Interviewer: What surface does the binder cover?

Designer: A stretch of strands and adjoining loops on a Bradyrhizobium transporter. The binder is a helical miniprotein of 66 residues. All structures and outcomes here are model predictions, untested by experiment.

Interviewer: Here is the target: MTWTSFVAPIARLRDLVRSGLPATTAGLTIGLLALSPSARADDPASPDPGAPDKSGYTLLNPTPDDQMRKFTPDRPAKGFSVRTIDAGHFELEMDTFNYTYSKYLGVTTHSFQTLDPTFKIGVTNWADVEVQFNGLQASRSFDALSGAGTESGAGFGDILLRTKINLIGNDGGPVGFAIIPYVKLPSSAPVISNGVVEGGLIAPLALRLPQDYLVTLMTEVDALKDSANHREANFVNLIGVSHPLPGIEGANATVELFSAVGSDRAAPPIYTFDLGMNFRIDKHTILDVGLNLGLNNAAPKVQIYTGISARF

And the starting binder: MSDRELNRQFLRQLFAIIRQEARKMMDPHNQRRHPRNMVRRARRLFERYRDSPAVRRSYRRFLREL

Computed backbone of the complex, before any changes:
């Protein structure tokens, strides 16, 4: 069985994404929803009188366990959750296994990653700090273009530092919104790292719809830099839909359309179709599996991963 | 150095760039950057070899296949 046997729906999605519709639509949608009277009218201006006041919890005054919000990891999606980890609590998210198959101009690459934790700590009721390690990576490539032999490599990737700031809907409601500034440090070996500091801003929007549908719209702007001090921009947009799996207690499924478009006109965009499932083991532990399918030649052909998320 | 040898050097280095950028795509969070950095780095590499006809052919194929 080949992936091409199931390509027809993916090709229709690819055409929609390549038209620029998701990138322009997602950016405009987030703007309109943020300014929409209906979205603002559905967001309570003040706390629910029956809900506990959580505003006083901090890193040194943790949220009591019975007041912790729903555990909502970012994994396995590319889209970010709008919910922060509760003040004074920790979270770990990581791959247990990650495989990527890429092919560019006859260069075939098989890549594996593990030991790539993201640690999160709640600083306030509305903000957390996150450190992502891009893990132990191993790859093997061969190049049919030049007749060059197989090349292999291993090492750790760069470190990312993020802050998630929830502006709306951290503890529920029909709309959630967060902003996530981040920086990437060139912490890995020179052969692996691009040697520069990069950064960006991520803005996820969550829409909780009737019948347990969750729609995620996300935009991201990345400030990229080369060693010649030129800056370039990258724009990410995605739309995802999540829903509980019927008949499987604690299971949830997600589908996403993802686009990344750079300011460099010579660089092709990336489009992917993403699938994910997660399985709640208990209140604080979730297992997941993900699959990303490239919709154009510039994207990795397939990525398959499994992982775990846990909070403490 | 011959045109064939220059092209072999170029492709070896281009291959290393492809491998390095493909590693970044293994993390779902990092997939956002992959082909943009690859193209940018490949262009910079190509500038060092641009007078080689074989390298120009390889580089044009790289861009076309993306």
């Amino acid at each position: 069985m080949t992936w091409t046997s199931f390509v027809a729906p993916i090709a229709r999605l690819r055409d929609l994404v390549r038209s620029g519709l998701p990138a322009t639509t997602a950016g405009l949608t987030i703007g309109l929803l943020a300014l929409s009277p209906s979205a603002r009218a559905d967001d309570p201006a003040s706390p629910d009188p029956g809900a506990p006041d959580k505003s006083g919890y901090t890193l040194l005054n943790p949220t009591p366990d019975d007041q912790m919000r729903k555990f909502t990891p970012d994994r396995p999606a590319k889209g970010f959750s709008v919910r922060t980890i509760d003040a004074g609590h920790f979270e770990l998210e990581m791959d247990t296994f990650n495989y990527t198959y890429s092919k560019y101009l006859g260069v075939t690459t098989h890549s594996f990653q593990t030991l790539d934790p993201t640690f999160k700590i709640g600083v306030t009721n509305w903000a957390d700090v996150e450190v992502q390690f891009n893990g132990l990576q191993a790859s093997r490539s061969f190049d049919a273009l030049s007749g060059a032999g197989t090349e292999s490599g291993a090492g750790f990737g760069d470190i990312l530092l993020r802050t998630k700031i929830n502006l709306i809907g951290n503890d529920g409601g029909p709309v959630g919104f967060a902003i996530i500034p981040y920086v990437k440090l060139p912490s890995s070996a020179p052969v692996i790292s691009n040697g520069v500091v990069e950064g960006g801003l991520i803005a996820p929007l969550a829409l909780r719809l009737p019948q347990d549908y969750l729609v995620t719209l996300m935009t991201e702007v990345d400030a990229l830099k080369d060693s010649a001090n030129h800056r370039e921009a990258n724009f990410v947009n995605l739309i995802g839909v999540s829903h509980p799996l019927p008949g499987i207690e604690g299971a949830n499924a997600t589908v996403e359309l993802f686009s990344a478009v750079g300011s460099d006109r010579a660089a092709p965009p990336i489009y992917t179709f993403d699938l994910g499932m997660n399985f709640r083991i208990d209140k604080h532990t979730i297992l997941d599996v993900g699959l990303n399918l490239g919709l154009n030649n510039a994207a990795p052909k397939v990525q398959i991963y499994t992982g775990i998320s846990a909070r403490f | 150095m011959s045109d064939r040898e220059l092209n072999r050097q170029f492709l070896r280095q281009l291959f290393a760039i492809i491998r390095q950028e493909a590693r970044k795509m293994m993390d779902p969070h990092n997939q956002r950057r992959h082909p943009r950095n690859m193209v940018r780095r490949a262009r910079r590499l190509f500038e060092r070899y641009r007078d080689s006809p074989a390298v120009r052919r390889s580089y044009r194929r790289f861009l076309r296949e993306l």

Each mutant is compared with the template, the best design so far. What do D27V and P35D do?

Designer: D27 sits in a loop and P35 in helix 2. Their contacts are unknown, because the starting binder cannot be placed reliably on the target. The pair comes out behind in the prediction, and its placement stays uncertain.

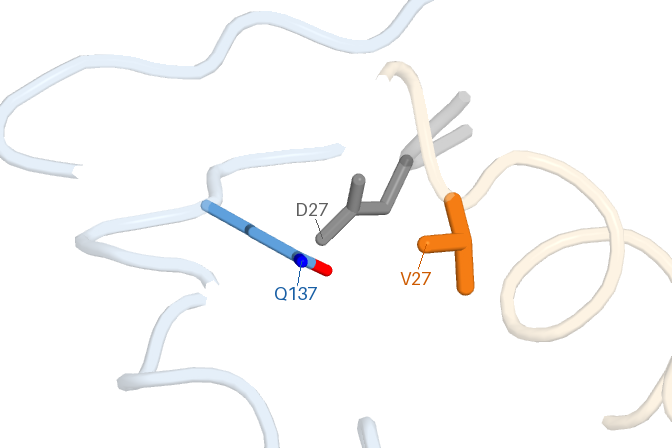
D27V near target Q137, with the starting binder superimposed; in close-ups, old side chains are gray, new ones orange and target residues blue. Here and below, any dashes link polar atoms that lie close in one sampled model; a bond that most other predictions lack is treated as absent in the text.

Interviewer: And Q20F with Q31T?

Designer: These glutamines, in helices 1 and 2, have no known partners either. Replacing them is predicted to be damaging, with no dependable pose to explain why.

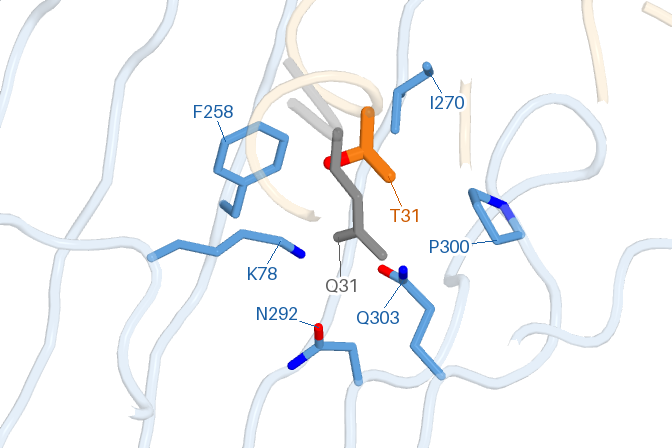
Q31T with target K78, F258, P300 and Q303.

Interviewer: What about P35D with R36E?

Designer: This makes two neighbours in helix 2 acidic, again with no known contacts beforehand. The mutant falls behind in the prediction and remains unplaced.

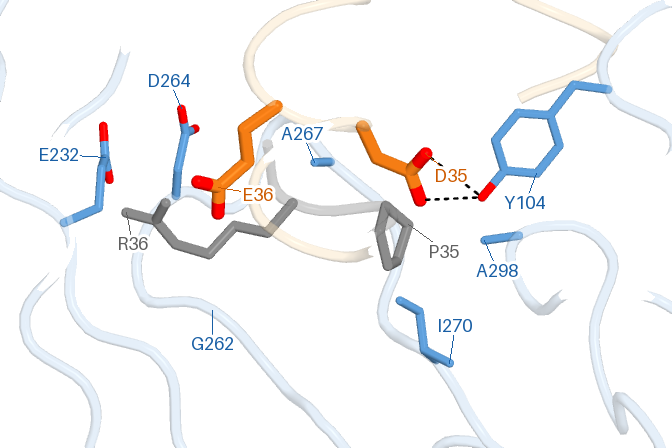
P35D and R36E with target E232, D264 and I270.

Interviewer: R12N and I18Y?

Designer: Both lie in helix 1, their partners unknown. The substitutions are predicted to impair binding, and there is no trustworthy interface to interpret.

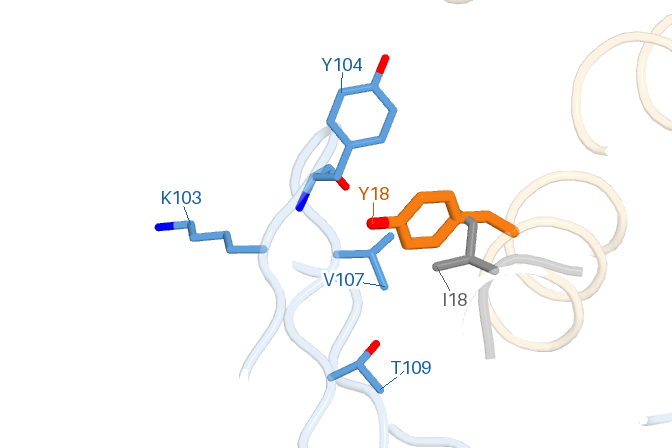
I18Y with target Y104, V107 and T109.

Interviewer: How does F15Y with P35L fare?

Designer: Neither F15, in helix 1, nor P35 has established contacts. This mutant comes out far ahead in the prediction and becomes the template. It has a well-defined pose: Y15 lies against target L105, V107, D143 and L145, and L35 against target P268, I270 and A298. Leucine probably suits that nonpolar patch and the helix better than proline or aspartate, though the credit cannot be divided between the substitutions.

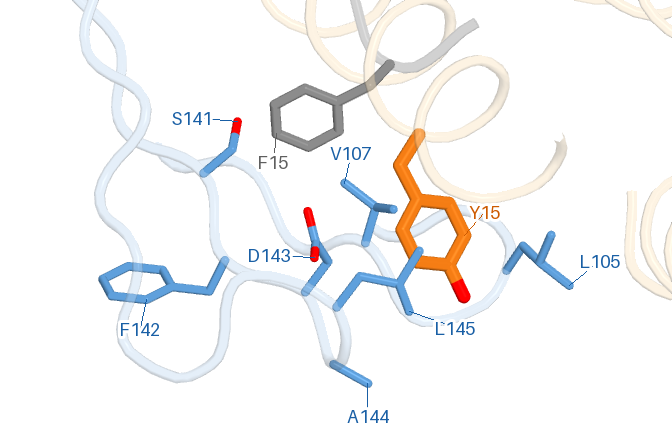
F15Y with target L105, V107, D143 and L145.

Interviewer: What happens with N30I and R36K?

Designer: In helix 2, N30 grazes target N134 and K184, while R36 touches target A267 and forms a salt bridge with E232. The pair is predicted to be tolerated, with about the same result, so the template stays. I30 finds no steady partner. K36 bridges to target E232 and D264, so keeping the positive charge may be enough.

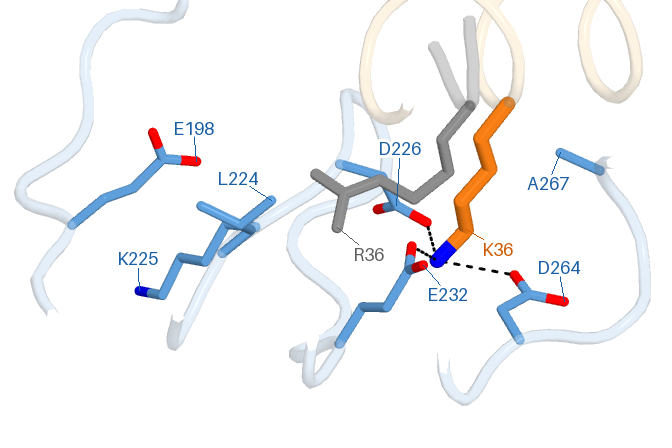
R36K with target D226, E232 and D264.

Interviewer: And Y15W with R36N?

Designer: Y15 touches target L105, V107, D143 and L145, and R36 pairs with target E232. The prediction puts this mutant behind. W15 loses target L105 and L145, and N36 has a hydrogen bond in place of the salt bridge. Either change could be responsible.

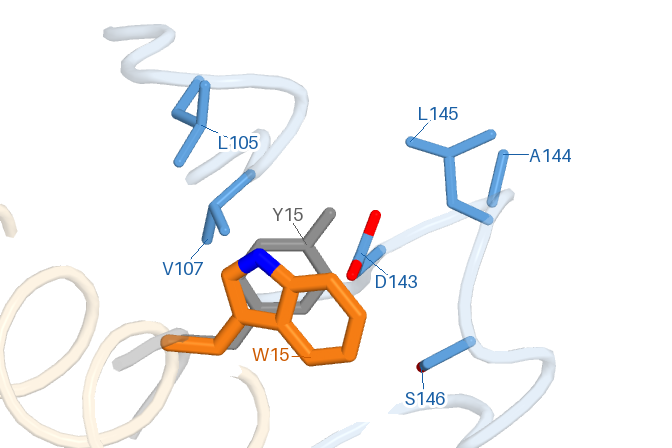
Y15W with target L105, V107, D143 and L145.

Interviewer: What about M26L and S58T?

Designer: M26, in the loop after helix 1, rests on target N98, T100, S111, F112 and Q113, with a backbone hydrogen bond to Q303. S58, in helix 3, has no lasting target contact. The pair is predicted to improve binding and is carried forward. L26 keeps the hydrogen bond and trades target N98 and T100 for Q137, while T58 stays off the interface. Binder L11, R23 and M25 also gain contacts, so the whole binder may sit better.

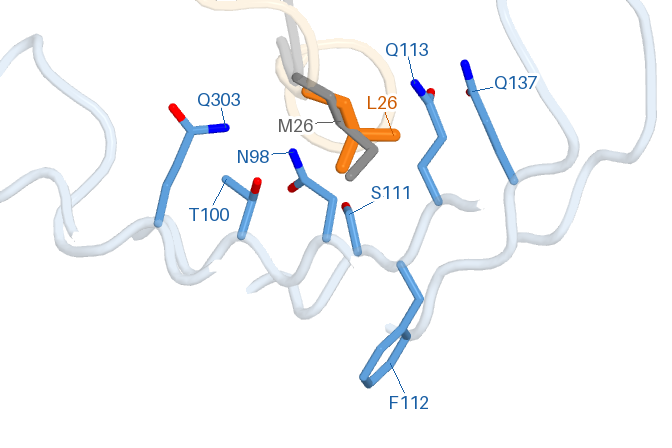
M26L with target S111, F112, Q113 and Q137.

Interviewer: I18A with R32N?

Designer: I18 touches target Y104 and V107. R32, in helix 2, bridges to target E232 and hydrogen-bonds to N234 and the backbone of D264, A267 and P268. Shortening both is predicted to be damaging. A18 loses target Y104, and N32, though still near target N234 and A260, loses E232. Both sites may need more reach.

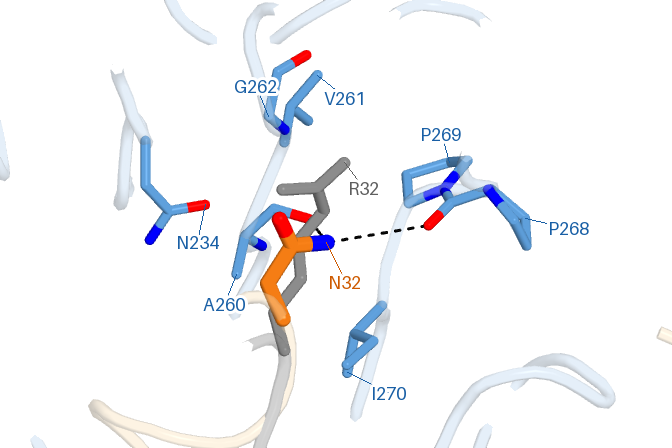
R32N with target N234, A260 and G262.

Interviewer: And N30D with R32Y?

Designer: N30 has no steady partner in this template, while R32 has that polar network. The combination is predicted to be advantageous and becomes the template. D30 forms a salt bridge with target K184. Y32 covers target L224, N234, A260, G262 and A267 and hydrogen-bonds to E232, which also gains a salt bridge from binder R40. The added charge pairs and the broad ring could each contribute.

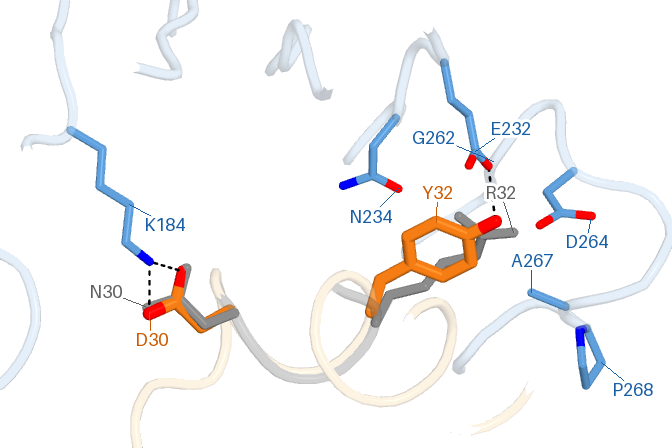
N30D and R32Y with target K184, E232, N234 and A267.

Interviewer: What do L11Q and A22N do?

Designer: In helix 1, L11 meets target L145, and A22 meets target Y104 and T109. This mutant trails in the prediction. N22 adds a hydrogen bond to target T109, but Q11 only brushes L145. The new bond may not repay the lost hydrophobic contact.

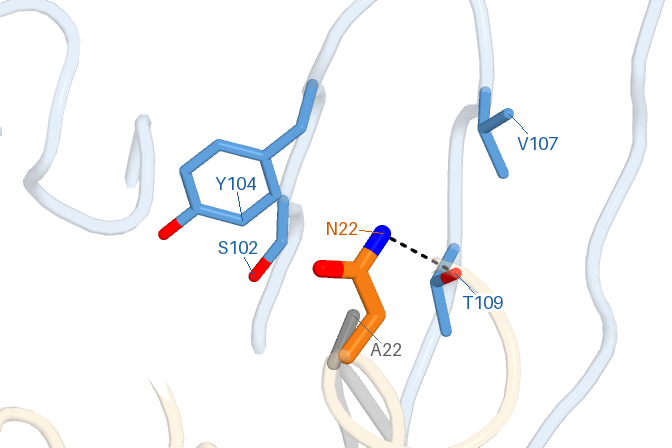
A22N with target Y104 and T109.

Interviewer: I18K and R40G?

Designer: I18 rests on target Y104 and V107, and R40, in helix 2, bridges to target D226, E232 and D264. The pair is predicted to be severely damaging, and the binder loses its reliable placement. Plausibly, lysine brings charge to a nonpolar patch, while glycine removes salt bridges and loosens the helix.

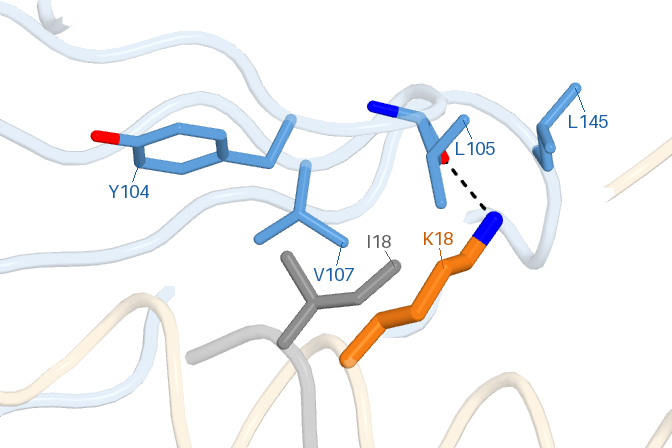
I18K with target Y104, L105 and V107.

Interviewer: What about R61W with E65M?

Designer: Both are in helix 3. R61 touches target L105, and E65 skims target L105 and N297. The mutant comes out behind in the prediction. Both new side chains touch target L105, but binder L14 no longer does, so they may merely displace an existing contact.

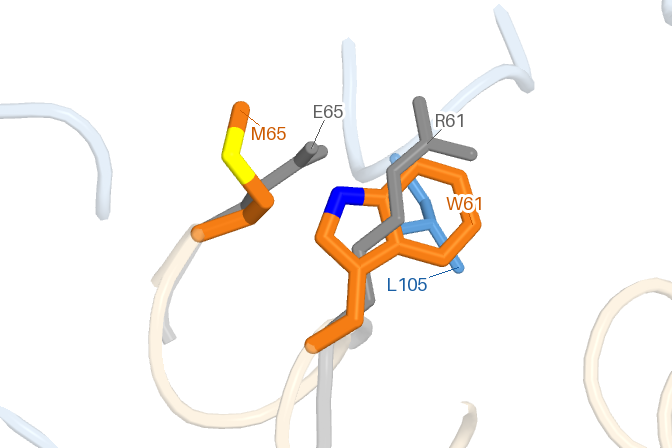
R61W and E65M with target L105.

Interviewer: And R23Y with R40Q?

Designer: R23, in helix 1, pairs with target E151, and R40 with target D226, E232 and D264. Predicted binding is impaired. Y23 lies against target A138 and S139, and Q40 touches only target D226. Losing the salt bridges is the likely cost.

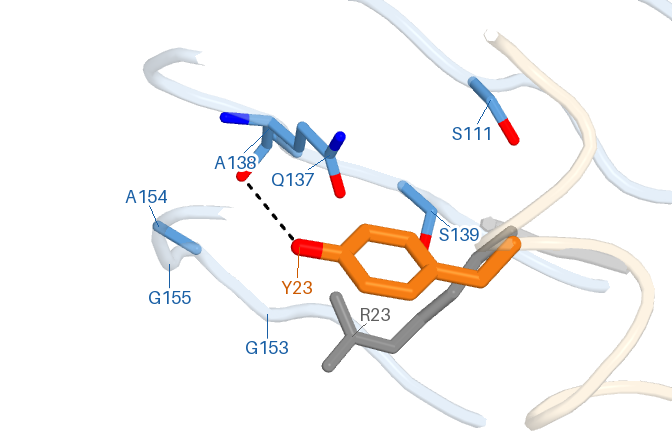
R23Y with target Q137, A138 and S139.

Interviewer: I18D with H29N?

Designer: I18 contacts target Y104 and V107. H29, in helix 2, touches target F80 and hydrogen-bonds to E220 and the backbone of K78. The prediction places this mutant far behind, with no dependable pose. Aspartate probably suits the nonpolar patch poorly, and asparagine may not reproduce histidine's bonds, but their effects cannot be separated.

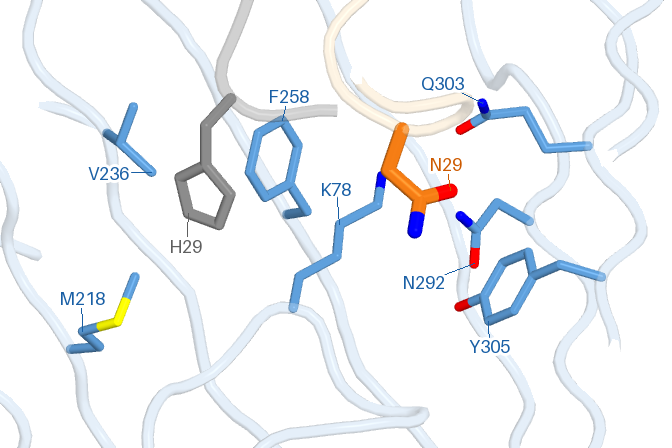
H29N in superimposed binders, with target K78, M218 and F258.

Interviewer: How about Y32Q and V39F?

Designer: Y32 spans target L224 to A267 and bonds to E232, while V39, in helix 2, touches target A267. The substitutions are predicted to impair binding greatly. Q32 retains only target N234 and A260, although F39 spreads over target A266, A267 and P268. Like asparagine, glutamine may leave the site at 32 underfilled, and the bulky phenylalanine could also matter.

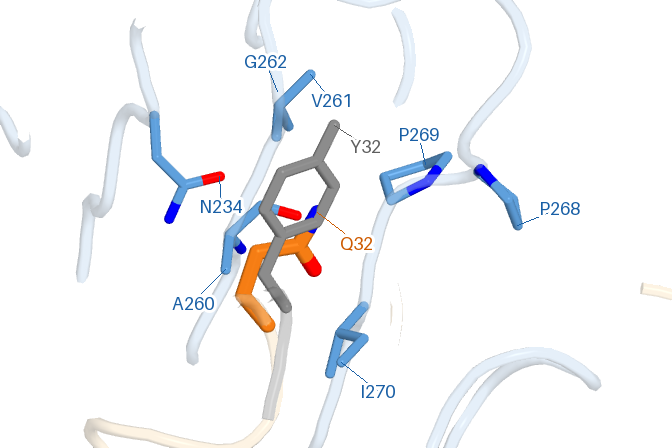
Y32Q with target N234, A260 and G262.

Interviewer: And R36M with R61Y?

Designer: R36 touches target L224 and bridges to E232, and R61 touches target L105. The pair is predicted to be damaging. M36 contacts the same residues without the salt bridge. Y61 still meets target L105, but binder L14 loses it, as in the W61 mutant. Either loss might explain the result.

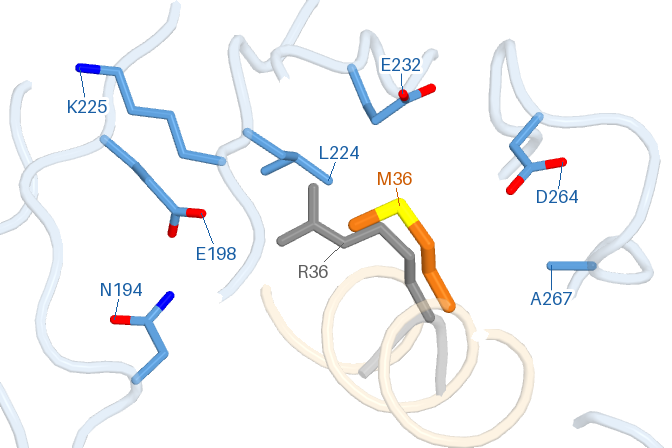
R36M with target L224, E232 and D264.

Interviewer: Which design is best overall?

Designer: The one carrying F15Y, M26L, N30D, R32Y, P35L and S58T. It comes out far ahead of the start in the prediction, with a confidently modelled interface.

Its sequence is: MSDRELNRQFLRQLYAIIRQEARKMLDPHDQYRHLRNMVRRARRLFERYRDSPAVRRTYRRFLREL

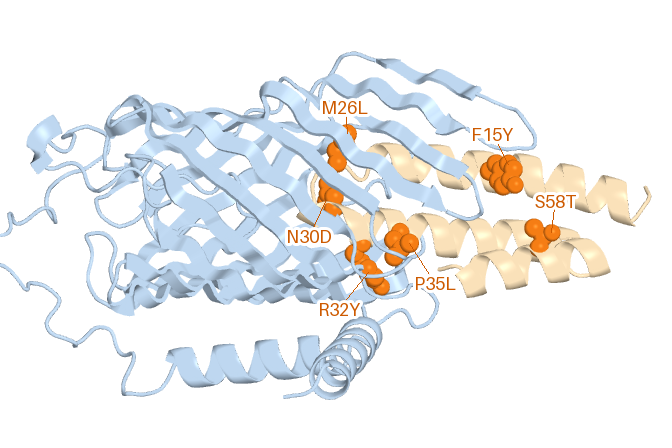
The final complex, with the target pale blue, the binder pale orange and side chains that differ from the start as orange spheres.

Interviewer: What does this target want from a binder?

Designer: Every substitution comes paired with another, so single-position preferences are inferences. The predictions favor hydrophobic cover for target Y104, L105, V107 and L145, supplied by binder L11, L14, Y15 and I18. They favor leucine at binder 26, by target F112, and at 35, by target I270 and A298.

They also favor matched charges: binder R23 for target E151, D30 for target K184, and arginine or lysine at 36 plus R40 for the acidic patch of target D226, E232 and D264. Binder H29 supplies hydrogen bonds, and position 32 appears to need a large side chain that reaches target E232, with tyrosine in the best design.

The changes to avoid, going by the predictions, are charge at binder 18, small or amide side chains at 32, loss of positive charge at 23, 36 or 40, and aromatic bulk at 61.